# Mutants of a nanobody designed against the ribosomal processing protease Prp

The target is the ribosomal processing cysteine protease Prp from Catenibacterium, and the sequence used may represent a single domain of it. The site is a surface where helical segments meet β-strands, and the binder is a nanobody (VHH) of 118 residues. All structures and changes in binding described here come from computation and have not been observed experimentally.

Target sequence: MTHVDVVYHAGQIQSIKVEGHAGQDEYGKDLACAGISTAVVGIYNMLEAKGFMKDGNLANVESGYSYFEIFNNREDYQIILETLLKILETVEYSYEQYVKINTREV

Starting nanobody: EVQLVESGGGLVQAGGSLRLSCAASGSNFRFNNMRWYRQAPGKQRELVASISSRGTTYYVDSVKGRFTISRDNAENTLYLQMNSLKPEDTAVYYCWDFDPFNPGVTYWGQGTQVTVSS

Residues are numbered sequentially along each chain, without an antibody numbering scheme. The helical side of the site includes the target's Tyr44, Asn45, Glu48, Met53 and Lys54. The strand side includes Gly56 to Val61, Tyr65, Tyr67 and Glu69, with Phe71 in a nearby loop. In the starting complex, the nanobody's CDR2 faces the helical side, CDR3 lies over the strands, and CDR1 reaches both. Each mutant is made from the best design so far and compared with it.

## Ser50Pro

Ser50Pro, in CDR2, is predicted to boost binding. The serine packs against the target's Met53 and hydrogen bonds to its backbone. Proline gives up that bond but lies against both Met53 and Lys54, while the nanobody's Asn33 also loses its bond to the Met53 backbone. A compact nonpolar ring plausibly suits the methionine and the aliphatic stem of the lysine well enough to outweigh these losses. This mutant becomes the best design so far.

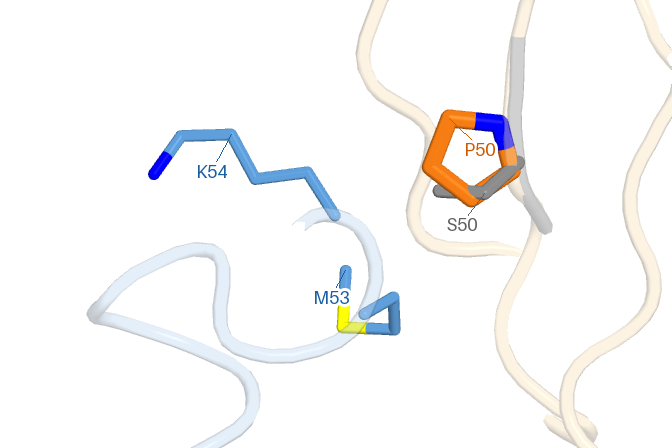
Ser50Pro beside the target's Met53 and Lys54, with the old side chain in gray, the new one in orange and target residues in blue. Only one of the repeated predictions is pictured each time, with dashes for its possible hydrogen bonds; the description keeps to bonds found in a majority of the models.

## Trp96Asp

The CDR3 mutation Trp96Asp is predicted to diminish binding. Tryptophan rests on the target's Asn57 and Phe71, whereas aspartate makes no lasting contact. The nanobody's Arg35 gains a hydrogen bond to Asn57 but loses its packing on Phe71, and its Asn33 and Phe98 come away from the target's Met53 and Ala59, respectively. A short, charged side chain probably cannot replace the broad indole surface. Trp96 is retained.

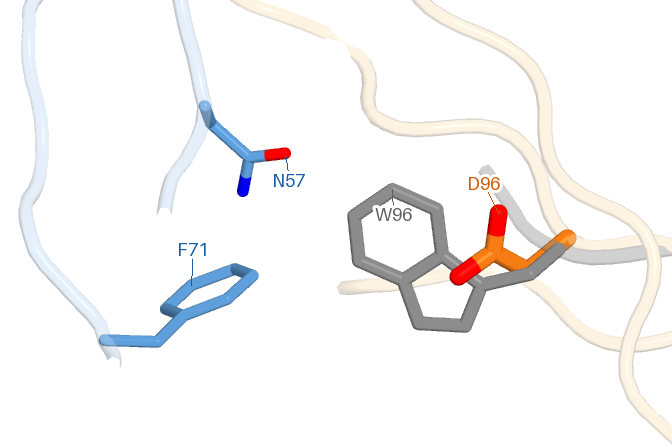
Trp96Asp with the target's Asn57 and Phe71.

## Ser52Gly, Trp96Ser and Phe98Leu

Combining Ser52Gly in CDR2 with Trp96Ser and Phe98Leu in CDR3 is predicted to diminish binding. Ser52 hydrogen bonds to the target's Glu48 and packs on Glu48 and Met53, but glycine only grazes Met53. Ser96 loses the tryptophan's contacts with Asn57 and Phe71. Leu98 keeps the target's Asn57 and trades Ala59 for Phe71, and the nanobody's Pro100 gains packing on Tyr67. The loss of the tryptophan may again matter, although the three effects cannot be separated. None is carried forward.

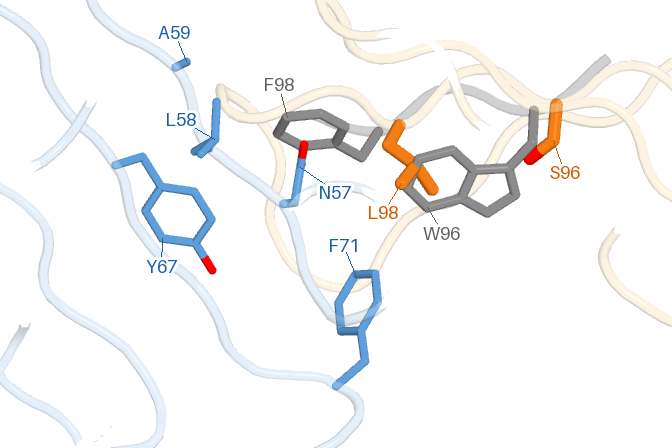
Phe98Leu and Trp96Ser near the target's Asn57, Leu58, Ala59, Tyr67 and Phe71.

## Arg35Gly

With Arg35Gly in CDR1, binding is predicted to diminish sharply. The arginine hydrogen bonds to the backbone of the target's Met53 and Gly56 and packs against Phe71, and without it the nanobody cannot be placed reliably on the target. A guanidinium group on a long stem is well suited to reaching exposed backbone carbonyls, so it likely serves as an anchor that glycine cannot provide. Arg35 stays.

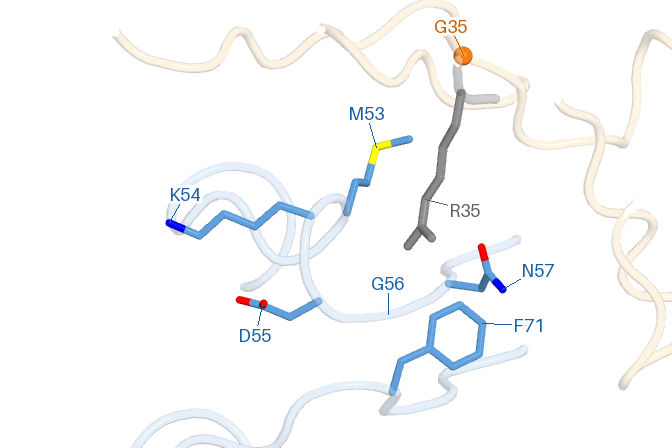
Arg35Gly beside the target's Met53 to Asn57 and Phe71.

## Gly104Leu

A large drop in binding is predicted for Gly104Leu, in CDR3. The glycine only brushes the target's Glu69, yet the leucine mutant has no well-defined binding mode. So slight a contact does not explain the result. There may be no room for a side chain here, or the loop may need a backbone conformation that favors glycine. The mutation is discarded.

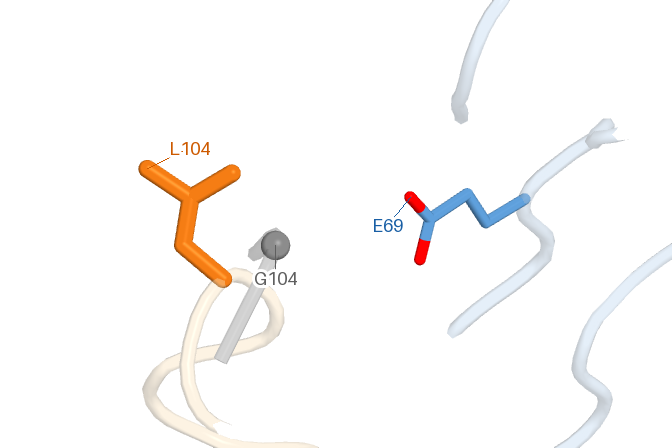
Gly104Leu next to the target's Glu69.

## Phe31Ile, Ser52Arg and Ser53Phe

Together, Phe31Ile in CDR1 and Ser52Arg and Ser53Phe in CDR2 are predicted to diminish binding greatly. Beforehand, Phe31 packs on the target's Val61, Ser52 sits against Glu48 and Met53 with a hydrogen bond to Glu48, and Ser53 hydrogen bonds to Tyr44. The mutant's position on the target is too uncertain to assign new contacts. Replacing two serines with bulky residues could crowd the helical side, but no single mutation can be blamed. All three are dropped.

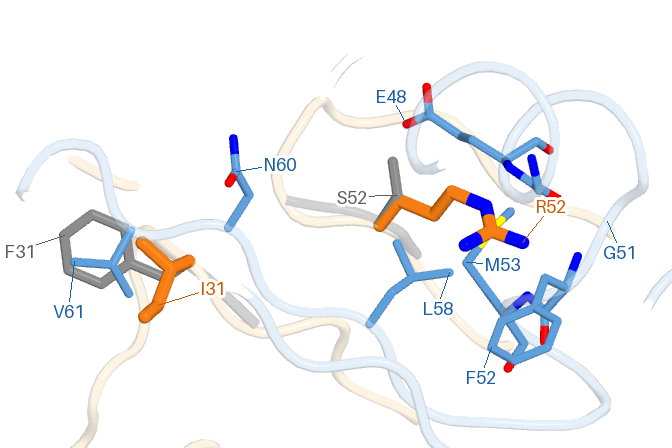
Ser52Arg and Phe31Ile, with the mutant overlaid on the earlier design's pose, near target residues including Glu48, Met53, Leu58 and Val61.

## Tyr58Leu, Phe101Leu and Gly104Lys

The mutant carrying Tyr58Leu in CDR2 with Phe101Leu and Gly104Lys in CDR3 is also predicted to diminish binding severely. Tyr58 packs on the target's Lys54, Phe101 on Val61 and Tyr65, and Gly104 lies at the edge of Glu69. No dependable complex emerges after the changes, even though lysine might seem a good partner for that glutamate. Given the result for Gly104Leu, losing the glycine is a plausible cause, but the loss of either aromatic ring may contribute. The best design so far is unchanged.

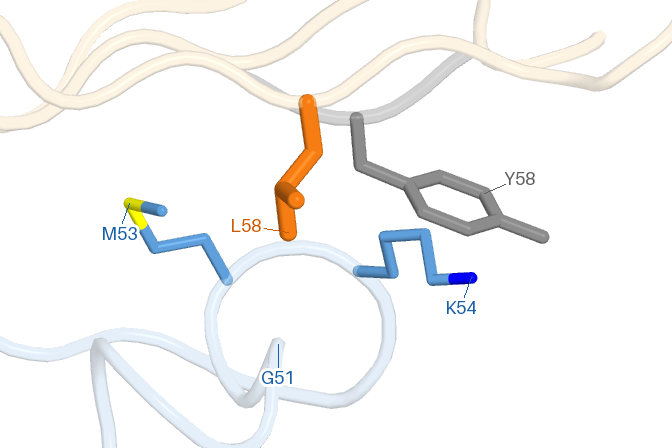
Tyr58Leu near the target's Gly51, Met53 and Lys54.

## Pro100Leu

A boost in binding is predicted for Pro100Leu, in CDR3. Proline packs on the target's Ala59, and its backbone hydrogen bonds to Tyr65. Leucine preserves that bond and packs on Tyr65 instead of Ala59, which the nanobody's Phe98 also releases. The branched side chain may fit the tyrosine ring better than proline fits the small alanine. This mutant, carrying Pro50 and Leu100, becomes the best design so far.

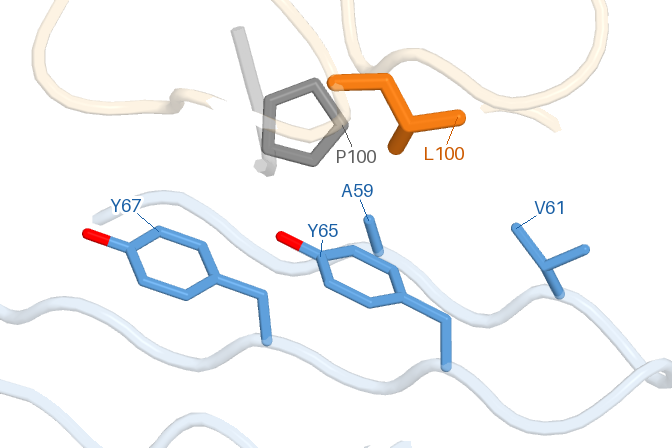
Pro100Leu among the target's Ala59, Val61, Tyr65 and Tyr67.

## Phe31Tyr, Tyr58Asp and Phe101Tyr

Phe31Tyr, Tyr58Asp and Phe101Tyr, one in each CDR, are jointly predicted to boost binding. Each position keeps its partner on the target: Tyr31 packs on Val61, Asp58 on Lys54 and Tyr101 on Tyr65. The nanobody's Leu100 gains packing on Val61, while its Thr56 loses a hydrogen bond to the target's Glu48. Its framework residue Lys64 now lies close to the target's Lys54, a potentially repulsive pairing.

Aspartate could complement the positive charge of Lys54 and soften that repulsion, although the model shows only packing between them. This mutant alone cannot apportion the gain, and all three mutations are carried forward.

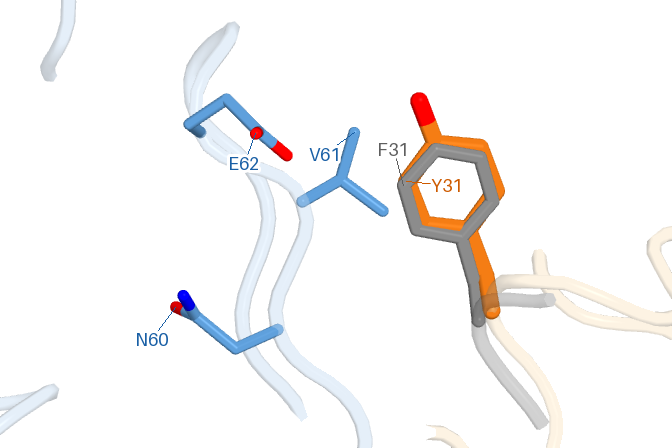
Phe31Tyr beside the target's Asn60, Val61 and Glu62.

## Tyr31Phe

Reverting position 31 with Tyr31Phe is predicted to leave binding essentially unchanged. Either ring packs on the target's Val61, so the hydroxyl appears to add little. The preceding gain therefore more likely comes from Asp58, Tyr101 or both. Tyr31 remains in the best design so far.

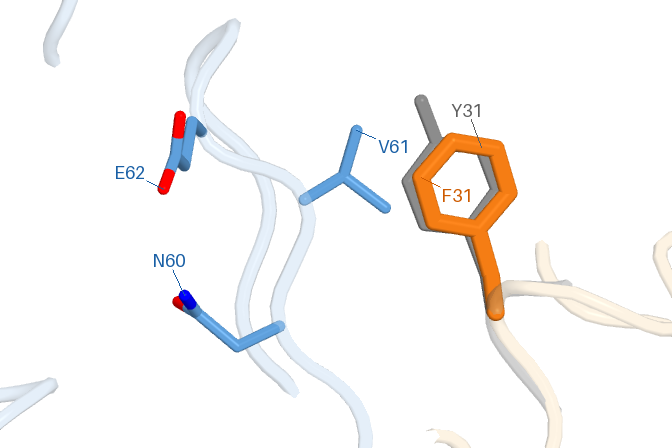
Tyr31Phe beside the target's Asn60, Val61 and Glu62.

## Pro50Asp

Pro50Asp is predicted to diminish binding markedly. Proline packs on the target's Met53 and Lys54, whereas the aspartate mutant finds no convincing placement. Despite the nearby lysine, a carboxylate here would probably be partly buried against the methionine, at a high cost in lost hydration. Small, uncharged residues seem to suit this position, with proline ahead of serine. Pro50 is kept.

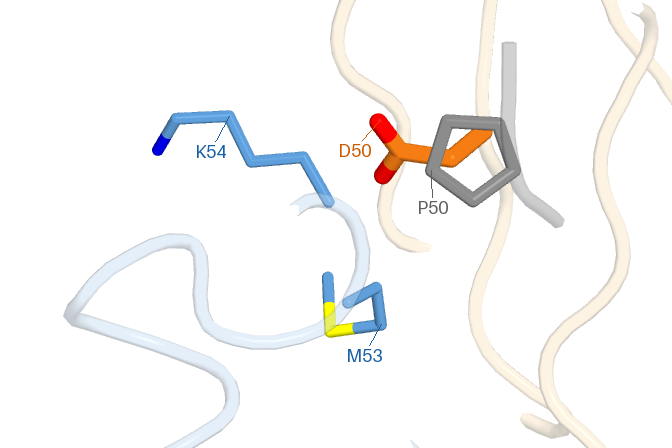
Pro50Asp with the target's Met53 and Lys54.

## Leu100Met

For Leu100Met, binding is predicted to diminish steeply. Methionine retains leucine's packing on the target's Val61 and Tyr65 and the backbone hydrogen bond to Tyr65, and it adds Ala59. The nanobody's Asn33 gains hydrogen bonds to the backbone of the target's Gly56 and Leu58, its Phe98 gains packing on Tyr67, and its Lys64 is no longer close to Lys54. These changes look favorable and do not account for the outcome. Methionine's greater flexibility might carry a cost, but that is conjecture. Leu100 stays.

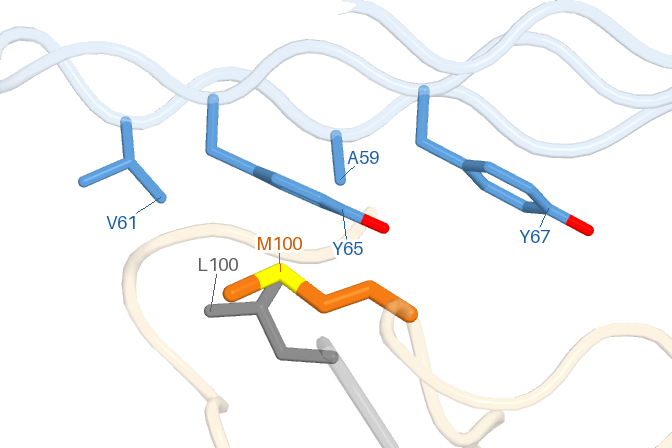
Leu100Met among the target's Ala59, Val61, Tyr65 and Tyr67.

## Asn102Asp

Little change in binding is predicted for Asn102Asp, in CDR3. Neither residue makes persistent contact with the target, so the added charge probably remains exposed to solvent. The best design so far keeps Asn102.

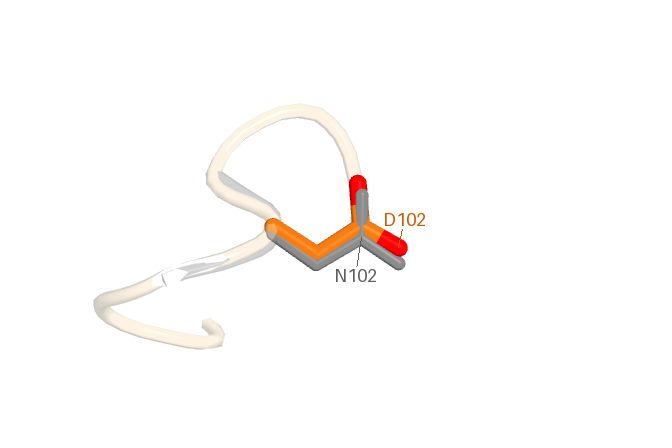
Asn102Asp, with no target residue near enough to be drawn.

## Phe98Asn

The CDR3 mutation Phe98Asn is predicted to diminish binding substantially. Phenylalanine packs on the target's Asn57, and with asparagine in its place the complex is no longer modelled with confidence. The loss is larger than this contact would suggest, so the ring may also support the shape of CDR3. Leucine at this position, in an earlier triple mutant, still packs on the target, which hints that nonpolar bulk matters. Phe98 is retained.

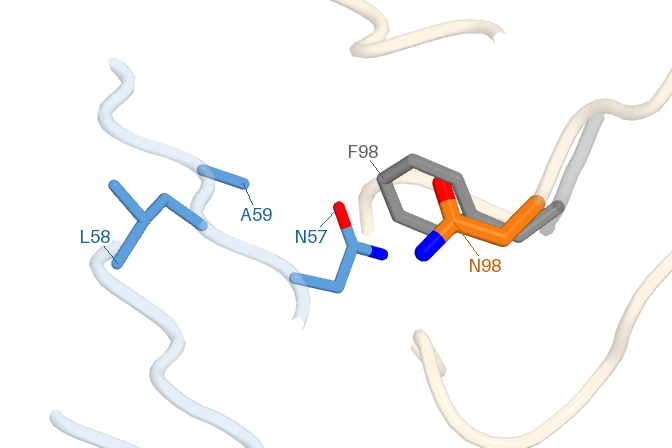
Phe98Asn, with the mutant overlaid on the earlier design's pose, near the target's Asn57, Leu58 and Ala59.

## Leu100Gly

Binding is predicted to diminish greatly with Leu100Gly. The backbone hydrogen bond to the target's Tyr65 survives, but the packing on Val61 and Tyr65 disappears. The nanobody's Lys64 is also no longer near the target's Lys54, which evidently does not compensate. Lost packing and a looser loop are likely causes, although the methionine mutant shows that nonpolar contact alone is insufficient. Leucine is kept.

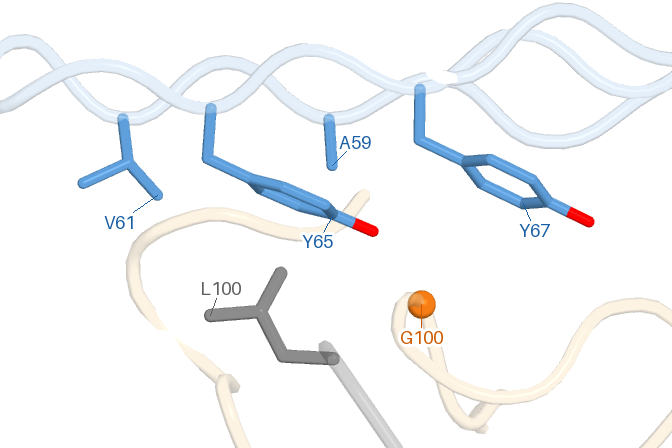
Leu100Gly among the target's Ala59, Val61, Tyr65 and Tyr67.

## Asn33Asp

Asn33Asp, in CDR1, is predicted to diminish binding. Both residues hydrogen bond to the backbone of the target's Leu58. Aspartate also packs on that residue, and the nanobody's Thr56 regains its bond to the target's Glu48, so the contacts do not explain the decline. Aspartate may be costlier to bury than the neutral amide, and it cannot donate hydrogen bonds to backbone carbonyls. The mutation is not adopted.

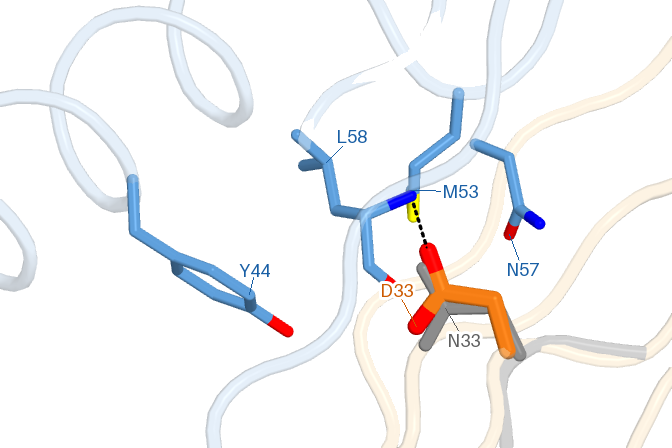
Asn33Asp near the target's Tyr44, Met53, Asn57 and Leu58.

## The final design

The best design overall carries Phe31Tyr, Ser50Pro, Tyr58Asp, Pro100Leu and Phe101Tyr. Together they are predicted to boost binding greatly over the starting nanobody, and the interface is modelled with confidence.

Final nanobody: EVQLVESGGGLVQAGGSLRLSCAASGSNFRYNNMRWYRQAPGKQRELVAPISSRGTTDYVDSVKGRFTISRDNAENTLYLQMNSLKPEDTAVYYCWDFDLYNPGVTYWGQGTQVTVSS

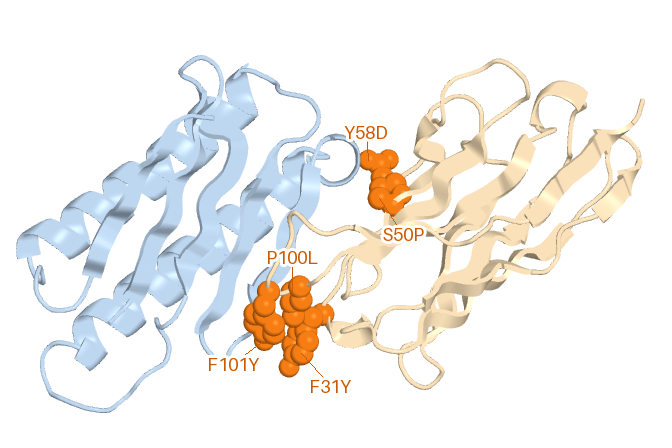
The whole final complex, with the target in pale blue, the nanobody in pale orange and the side chains that differ from the start as orange spheres.

## What the target wants from a binder

Where the target's helical side meets its strands, the predictions favor hydrogen bonds to exposed backbone. The nanobody's Arg35 reaches Met53, Lys54 and Gly56, and its neutral Asn33 reaches the target's Leu58. Against the Met53 and Lys54 side chains, they favor a compact, uncharged residue at nanobody position 50, with proline the best tried. Aspartate is accommodated at position 58, beside the target's Lys54, although its own contribution is not isolated.

Across the strands, the predictions favor shaped nonpolar surfaces: Trp96 on the target's Phe71, Phe98 on Asn57, and specifically leucine at position 100 on Val61 and Tyr65. Either phenylalanine or tyrosine serves at position 31 against Val61, and the aromatic Tyr101 lies on Tyr65. Position 102 accepts asparagine or aspartate.

The predictions disfavor removing Arg35, placing aspartate at nanobody positions 33, 50 or 96, putting a small polar residue at 98, using methionine or glycine at 100, and adding a bulky side chain at 104. Bulky replacements for Ser52 and Ser53 also warrant caution, although they are tested only in combination.